The binder covers a mostly helical surface of a phage tail assembly protein from Halomonas, where exposed hydrophobic side chains lie among polar and charged ones.

The target, possibly one domain of the full protein: MAEILNLDDLNNVLKQFKFQGSVYDICEISLGDFIALTAEQKTMEAKSKAGGITEAELVESYRRNVMRMIPTITADVLDKMTMRQVKTLLDFINAAALEEQLDEDQAKK

The starting binder, a nanobody: EVQLLESGGGLVQPGGSLRLSCAASGRSLSLFRLAWFRQAPGKERELVSEISWSDITKYADSVKGRFTISRDNSKNTLYLQMNSLKPEDTAVYYCNAVFGLRPGDLDYWGQGTLVTVSS

Predicted complex (target, then binder):
């Protein structure tokens, strides 16, 4: 019998957080989202180098980035966070991503 | 458009101190993750220190206890206080600012300031 790989066993929930009484999952992004974000980054870099990127475009790019990592959140919920809450969430998300690329356990010792 | 300009480099004797500044123009750094990198001649650029969105700091092992990163959002400026300088700290120091999360992040660099530690 051929071996079957069950990819659903690889749950991609990295961390969770609570906001306004609800629990939200922070997940690895899909291949499709990774491709889209990479293309958006290249476009935004070109615009930034040419001096044409607006603050609104930056903020919207940020919102899309965050929401792709938190598939259960909606824009109206995210928009209720204070800037202090947003900054704290960014650090929490970034720490999860950095565990695979940086030796964070050594830095915390 | 964010433009970063480092200053405060120079020649200093071993054991001395310098304070580097990185002034930003174009937009506020308050939503940026900020860092100092350095590059010694013939070597690859390396992370020296970083300060997160909520002001959590990290340091390379080689500079822990000697260097202090900070920022002043009212002056739109990042700092690196360097104490007990050693010859191996000789490098061009670069300011780095990152907006957003990978892969959709935007990454900005200054032109660098030279620090030379020599007797």
């Amino acid at each position: 019998m051929a071996e079957i790989l069950n990819l659903d066993d690889l749950n991609n929930v990295l961390k969770q957080f609570k906001f306004q009484g609800s629990v939200y999952d922070i997940c690895e992004i899909s291949l499709g989202d990774f491709i889209a974000l990479t293309a958006e980054q290249k476009t935004m870099e070109a615009k930034s180098k040419a001096g044409g990127i607006t603050e609104a475009e930056l903020v919207e790019s940020y919102r899309r980035n965050v929401m792709r990592m938190i598939p259960t959140i909606t824009a109206d919920v995210l928009d209720k966070m204070t800037m202090r809450q947003v900054k704290t969430l960014l650090d929490f998300i970034n720490a999860a991503a950095l565990e695979e690329q940086l030796d964070e356990d050594q830095a915390k010792k | 458009e964010v433009q970063l300009l480092e200053s405060g480099g120079g020649l200093v004797q071993p054991g001395g101190s310098l304070r580097l500044s990185c002034a930003a123009s174009g937009r506020s750094l308050s939503l940026f993750r900020l860092a100092w990198f350095r590059q010694a001649p013939g070597k690859e650029r390396e992370l020296v220190s970083e300060i997160s969105w909520s002001d959590i700091t990290k340091y390379a092992d080689s500079v822990k206890g000697r260097f202090t990163i900070s920022r002043d959002n009212s002056k739109n400026t990042l700092y690196l206080q360097m104490n007990s300088l050693k010859p191996e700290d000789t490098a061009v120091y670069y300011c780095n600012a990152v907006f957003g999360l990978r892969p959709g992040d935007l990454d900005y660099w200054g032109q660098g300031t030279l620090v030379t530690v020599s007797s």

Numbering is sequential along each chain, with no antibody scheme applied. Every structure and outcome here is computed, and nothing has been measured. Each candidate is made from and compared with the incumbent, the best design so far. Substitutions always belong to the binder, whose three binding loops are CDR1, CDR2 and CDR3.

## Candidate 1

Problem: What does L101V, a shorter side chain in CDR3, do to the starting design?

Solution: It ranks lower. Leucine packs against target L90 and I93 and makes a backbone hydrogen bond to target N65. Valine keeps only the I93 contact, suggesting that it is too short for this hydrophobic patch.

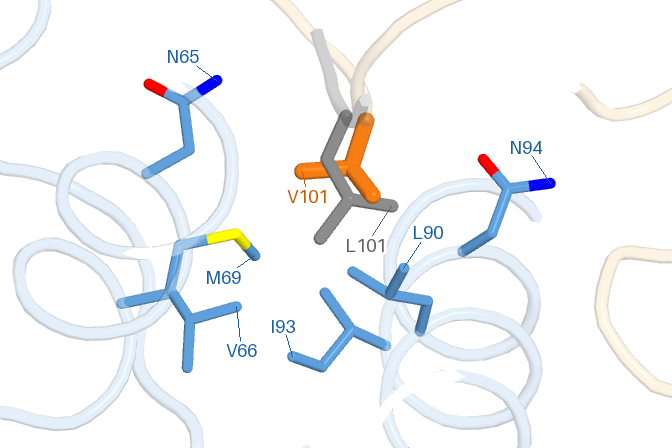
L101V near target N65, L90 and I93, with the old side chain gray, the new one orange and target residues blue. Each close-up shows one of several predicted models, with close polar atoms joined by dashes; the description keeps to bonds found in a majority of the models.

## Candidate 2

Problem: How does R27Q, which removes a positive charge from CDR1, fare?

Solution: It ranks far higher and becomes the incumbent. Glutamine keeps arginine's hydrogen bond to the backbone of target I53 and its packing on target L58, but gives up a salt bridge with target E55. The pose shifts: binder L31 and W53 gain hydrogen bonds to target Y62, and binder R33 meets target N94. This reseating may outweigh the lost charge pair.

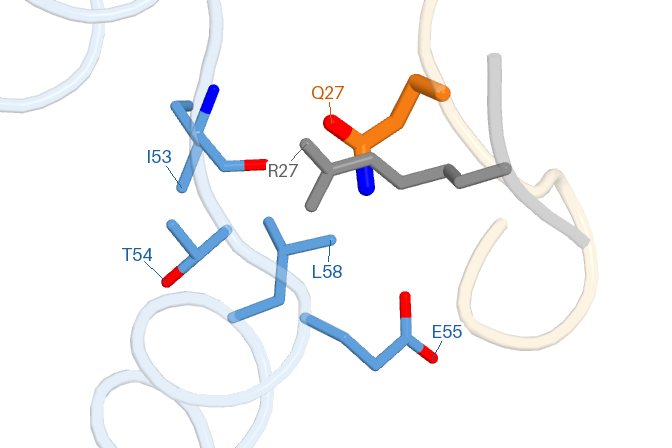
R27Q beside target I53, E55 and L58.

## Candidate 3

Problem: What follows when D105G removes a CDR3 side chain?

Solution: A weaker binder is expected. Aspartate's backbone hydrogen-bonds to target Q41, which glycine only grazes. Glycine has the same backbone groups, so its flexibility may be what loosens the bond.

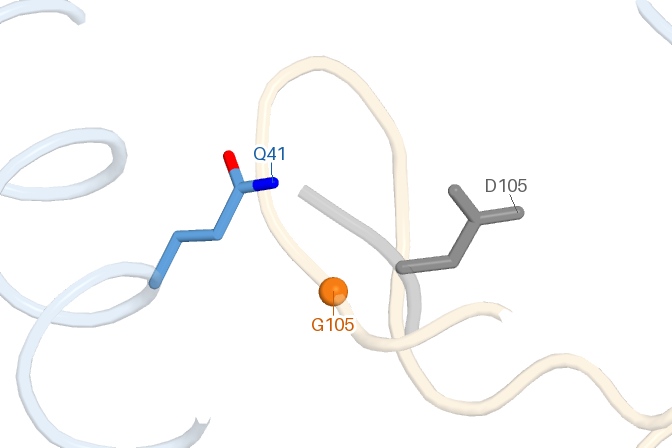
D105G beside target Q41.

## Candidate 4

Problem: How does S54N, a larger polar residue in CDR2, compare?

Solution: It is predicted to be harmful. Serine hydrogen-bonds to target D91 through both backbone and side chain. Asparagine keeps the backbone bond and the packing on target K87, but bonds to target T88 in place of serine's side-chain link. The hydroxyl paired with D91's carboxylate seems the better arrangement.

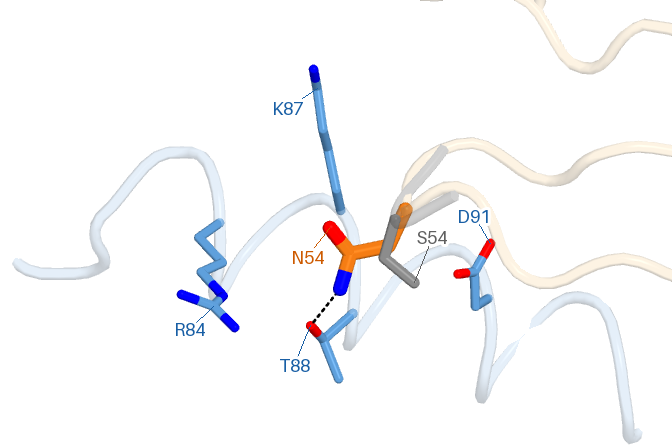
S54N near target K87, T88 and D91.

## Candidate 5

Problem: What about an aromatic residue at the same position, S54Y?

Solution: This candidate ranks far lower. The complex can no longer be placed reliably, so there are no new contacts to read. Plausibly, the ring cannot fit where serine sits against target K87 and D91.

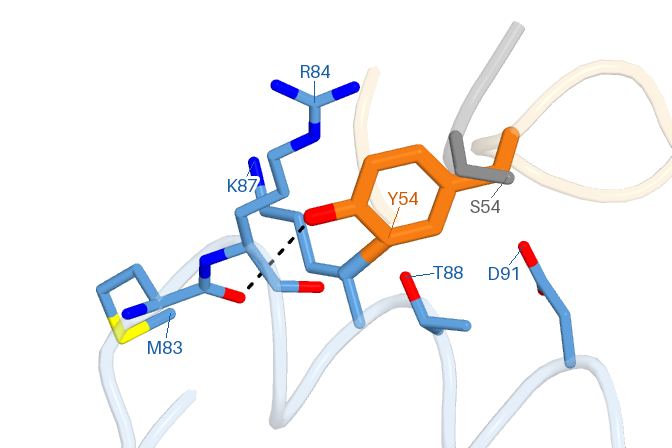
S54Y near target K87 and D91.

## Candidate 6

Problem: What is the effect of L31H, a polar ring in CDR1?

Solution: Predicted binding is weaker. Leucine packs on target L58 and V59. Histidine keeps L58 and the backbone bond to target Y62, but trades V59 for packing and a hydrogen bond with target E55. The polar gain apparently does not repay the hydrophobic loss.

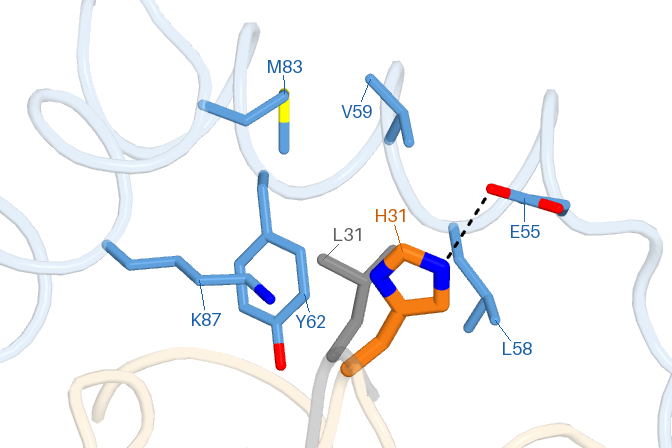
L31H among target E55, L58, V59 and Y62.

## Candidate 7

Problem: How does Q27M/L101N, changing CDR1 and CDR3 together, perform?

Solution: The pair is predicted to be very harmful. Methionine packs on target I53 and L58 but cannot make glutamine's hydrogen bond. Asparagine leaves target L90 and I93 for target N65. Either loss could matter, and this candidate cannot separate them.

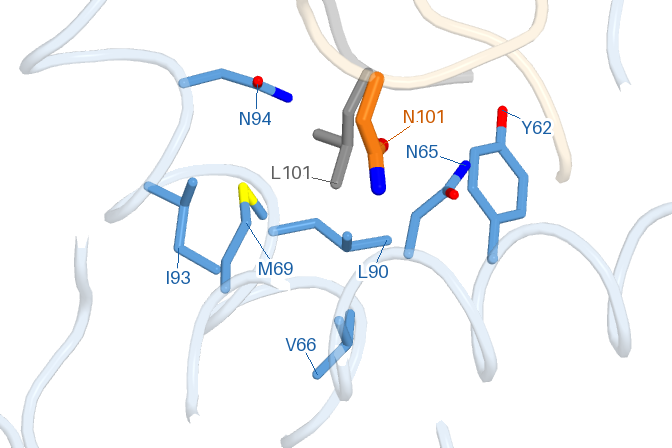
The L101N substitution near target N65, L90 and I93.

## Candidate 8

Problem: What happens when L31G strips this CDR1 position to its backbone?

Solution: A much weaker binder is expected. The backbone bond to target Y62 survives, but packing on target L58 and V59 disappears. Together with the histidine result, this points to a need for hydrophobic bulk.

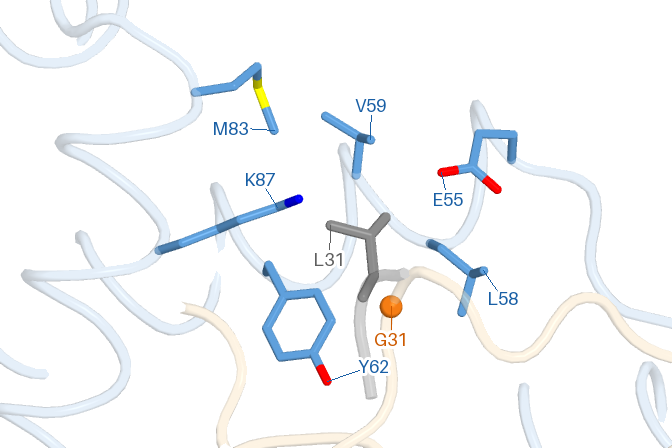
L31G near target L58, V59 and Y62.

## Candidate 9

Problem: Where does Q27R/R33A, which moves an arginine within CDR1, rank?

Solution: It ranks far lower. In the incumbent, Q27 bonds to target I53 and R33 rests on target N94, but the candidate has no dependable pose to compare. Undoing R27Q probably contributes, while alanine's share is unknown.

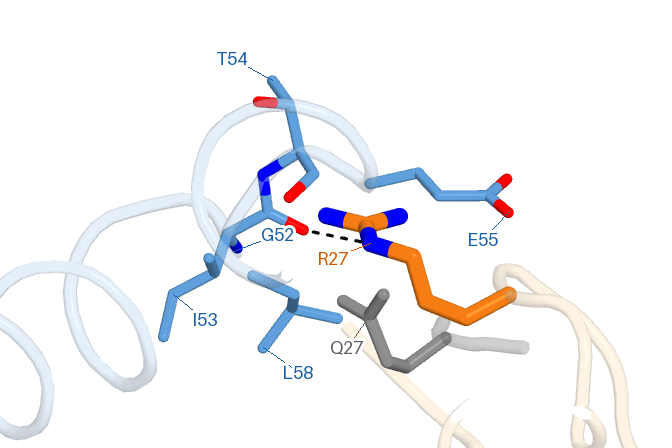
The Q27R substitution near target I53, E55 and L58.

## Candidate 10

Problem: What does L106F, an aromatic ring in CDR3, change?

Solution: It is predicted to be harmless, and the incumbent stays. Both side chains pack on target Q41, M44 and E45. Extra hydrophobic surface seems to earn nothing on this partly polar patch.

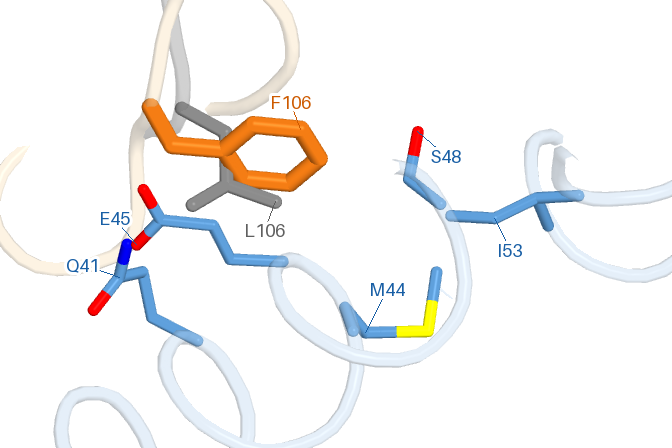
L106F against target Q41, M44 and E45.

## Candidate 11

Problem: How does L101I, leucine's isomer, compare in CDR3?

Solution: It ranks about level and is not kept. Isoleucine retains target L90 and exchanges target I93 for Y62 and N65. Given the valine result, sufficient hydrophobic size may matter more than exact shape.

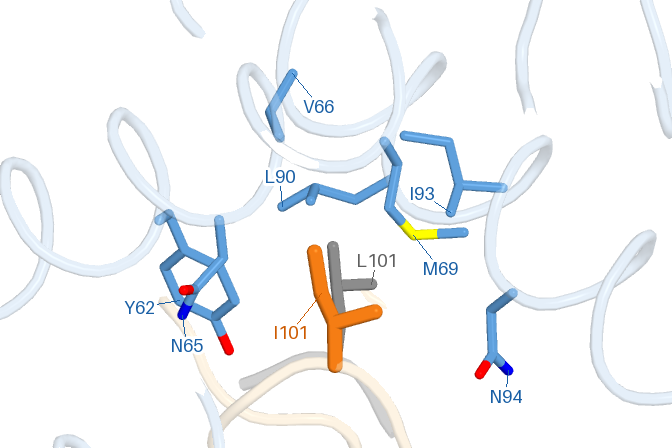
L101I among target Y62, N65, L90 and I93.

## Candidate 12

Problem: What comes of R33H, on its own in CDR1?

Solution: It is expected to bind more weakly. Arginine packs on target N94, whereas histidine makes no lasting contact with the target, perhaps because it lacks the reach.

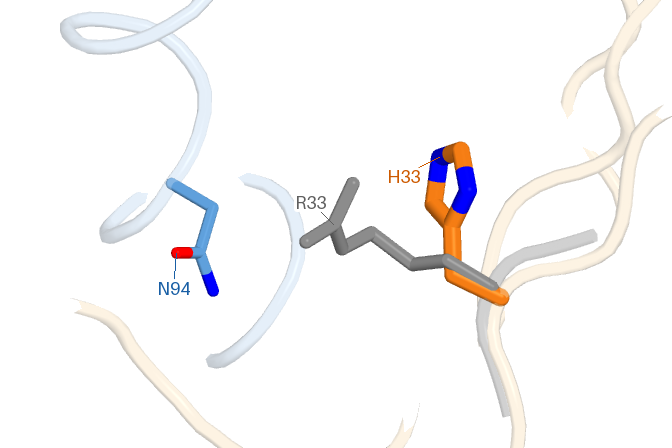
R33H near target N94.

## Candidate 13

Problem: How does L31W/G104W, adding tryptophans to CDR1 and CDR3, fare?

Solution: It is expected to be a stronger binder and becomes the incumbent. Where leucine touches target L58 and V59, W31 spreads over target E55, V59, Y62, M83, V86, K87 and L90, hydrogen-bonding to E55 and keeping the backbone bond to Y62.

Glycine 104 only brushes target L37 and Q41. W104 packs on target I29, F34, L37, T38, Q41 and M69 and hydrogen-bonds to T38, while binder P103 gives up I29 and F34. Tryptophan's broad ring and NH donor appear to suit both hydrophobic patches and their polar edges, but neither substitution can be credited alone.

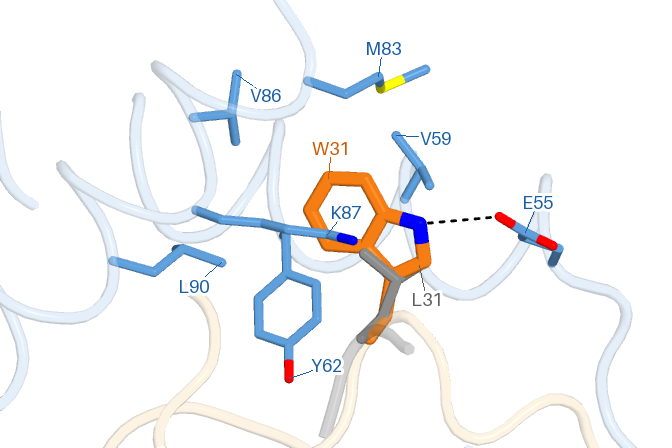
The L31W substitution among target E55, V59, Y62, M83, V86, K87 and L90.

## Candidate 14

Problem: What does R102N, removing a charge from CDR3, do?

Solution: The ranking hardly moves, so the incumbent stands. Asparagine loses arginine's packing on target N94 but keeps the backbone hydrogen bond to it, which may be the more useful contact.

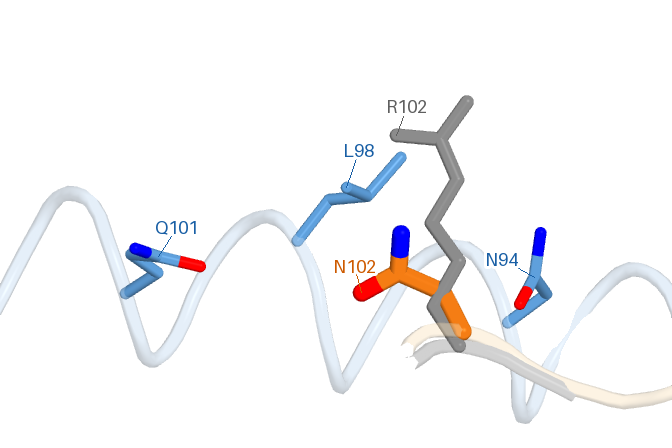
R102N near target N94 and L98.

## Candidate 15

Problem: What is the result of Y108A at the end of CDR3?

Solution: It is predicted to be harmless, though it is not adopted. Tyrosine packs on and hydrogen-bonds to target S48, and alanine does neither. Those contacts appear dispensable, or are offset as binder F99 moves from target Y62 to I53.

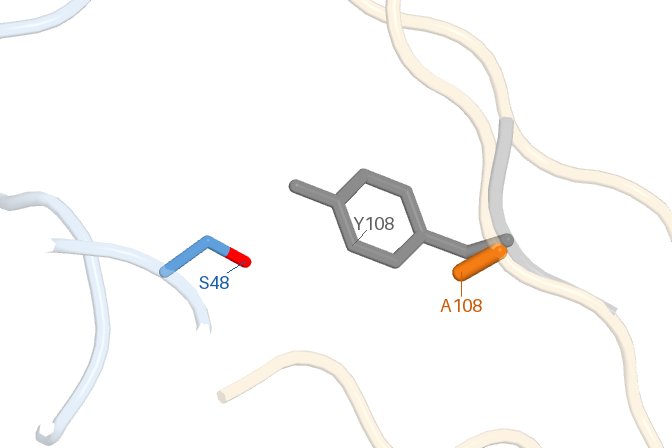
Y108A near target S48.

## Candidate 16

Problem: And what of Y108F, which removes only the hydroxyl?

Solution: It ranks alongside the incumbent, which stays. Phenylalanine keeps the packing on target S48 without the hydrogen bond. As with alanine, that bond seems to contribute little.

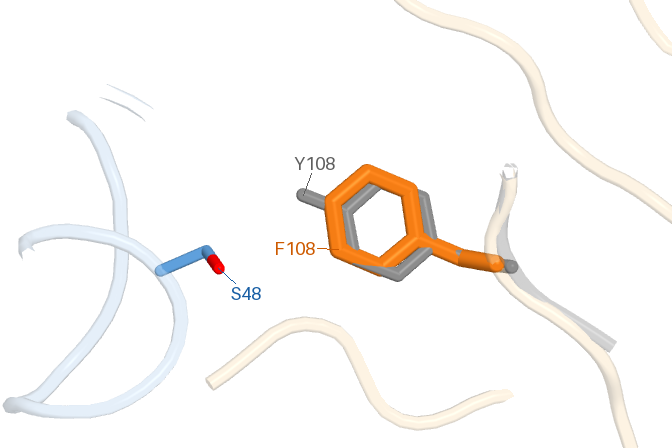
Y108F beside target S48.

## Candidate 17

Problem: How does S30K/R33N, both in CDR1, turn out?

Solution: It ranks far lower. Serine's backbone bond to target K87 is lost, and lysine only skims target E55. Position 33 swaps a glancing contact with target N94 for one with target D91. Binder W53 and S54 also lose their backbone bonds to D91, suggesting that the disturbance spreads into CDR2. Which substitution is responsible remains open.

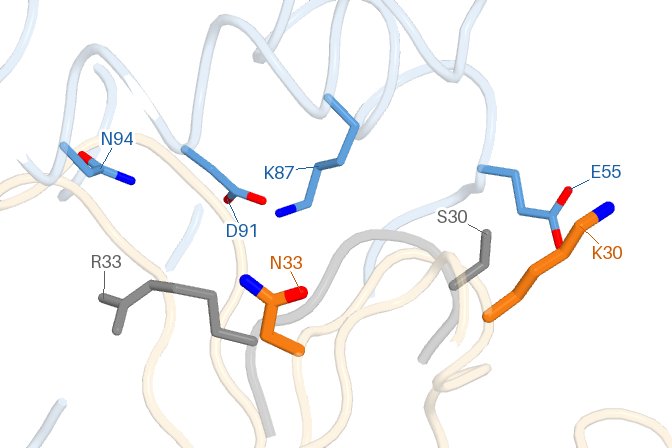
S30K/R33N near target E55, K87, D91 and N94.

## Candidate 18

Problem: What does L106N, a polar residue in CDR3, bring?

Solution: It is predicted to be helpful and becomes the incumbent. Leucine packs on target Q41, M44 and E45. Asparagine keeps E45 and hydrogen-bonds to the backbone of Q41. Nearby, binder F99 leaves target Y62 and gains target S48 and I53. Since phenylalanine gains nothing at 106, a polar bond may suit this spot better than bulk.

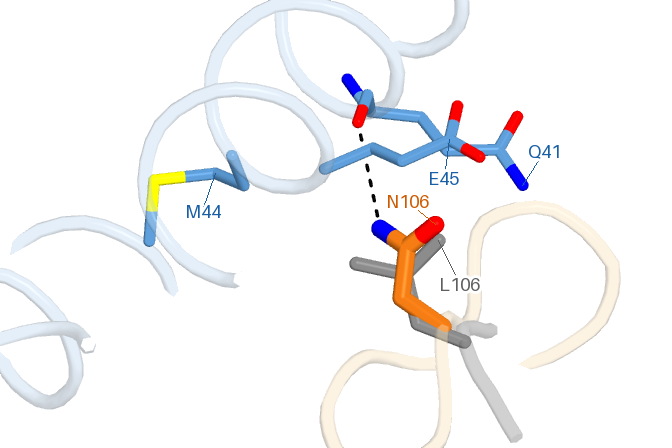
L106N beside target Q41, M44 and E45.

## Candidate 19

Problem: How does Q27K, a positive charge in CDR1, compare?

Solution: It ranks lower and is dropped. Lysine keeps the bond to the backbone of target I53, so local contacts do not explain the decline. Farther away, binder N106 and Y108 lose their bonds to the backbones of target Q41 and S48. As with arginine, a long charged side chain may seat the binder less well.

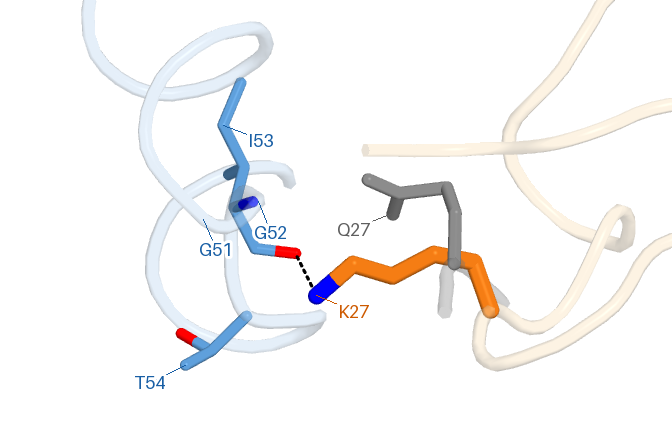
Q27K beside target G51, G52, I53 and T54.

## The resulting design

The best design carries R27Q/L31W/G104W/L106N. It ranks far higher than the start, and its interface is predicted with confidence.

Its sequence: EVQLLESGGGLVQPGGSLRLSCAASGQSLSWFRLAWFRQAPGKERELVSEISWSDITKYADSVKGRFTISRDNSKNTLYLQMNSLKPEDTAVYYCNAVFGLRPWDNDYWGQGTLVTVSS

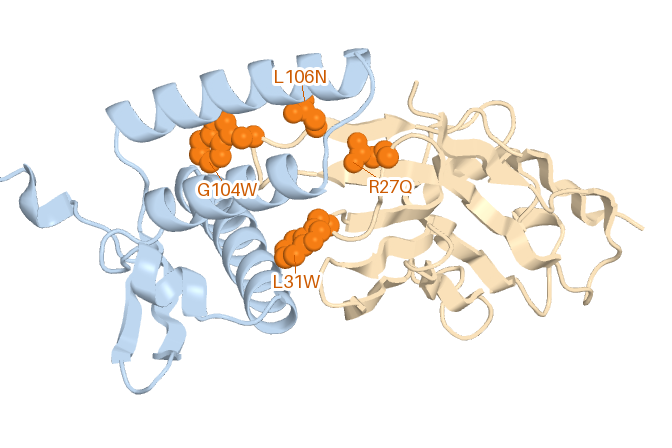
The final complex, with the target pale blue, the binder pale orange and side chains that differ from the start as orange spheres.

## What this target wants

The predictions favor hydrophobic coverage edged with hydrogen bonds. Tryptophans at binder 31 and 104, tested only together, cover the target patches around V59, Y62 and M83 and around I29, F34 and L37. Binder 101 does best with leucine or isoleucine against target L90. In the final model, binder W53 and F99 add aromatic packing, though neither is varied.

Among polar positions, the predictions favor glutamine at binder 27 for the backbone of target I53, serine at 54 for target D91, and asparagine at 106 for the backbone of target Q41. They also favor keeping binder R33 and D105, and leave S30 as the cautious choice. Binder 102 and 108 tolerate the substitutions tried.

They disfavor a positive charge at binder 27, larger residues at 54, glycine or histidine at 31, valine at 101 and glycine at 105.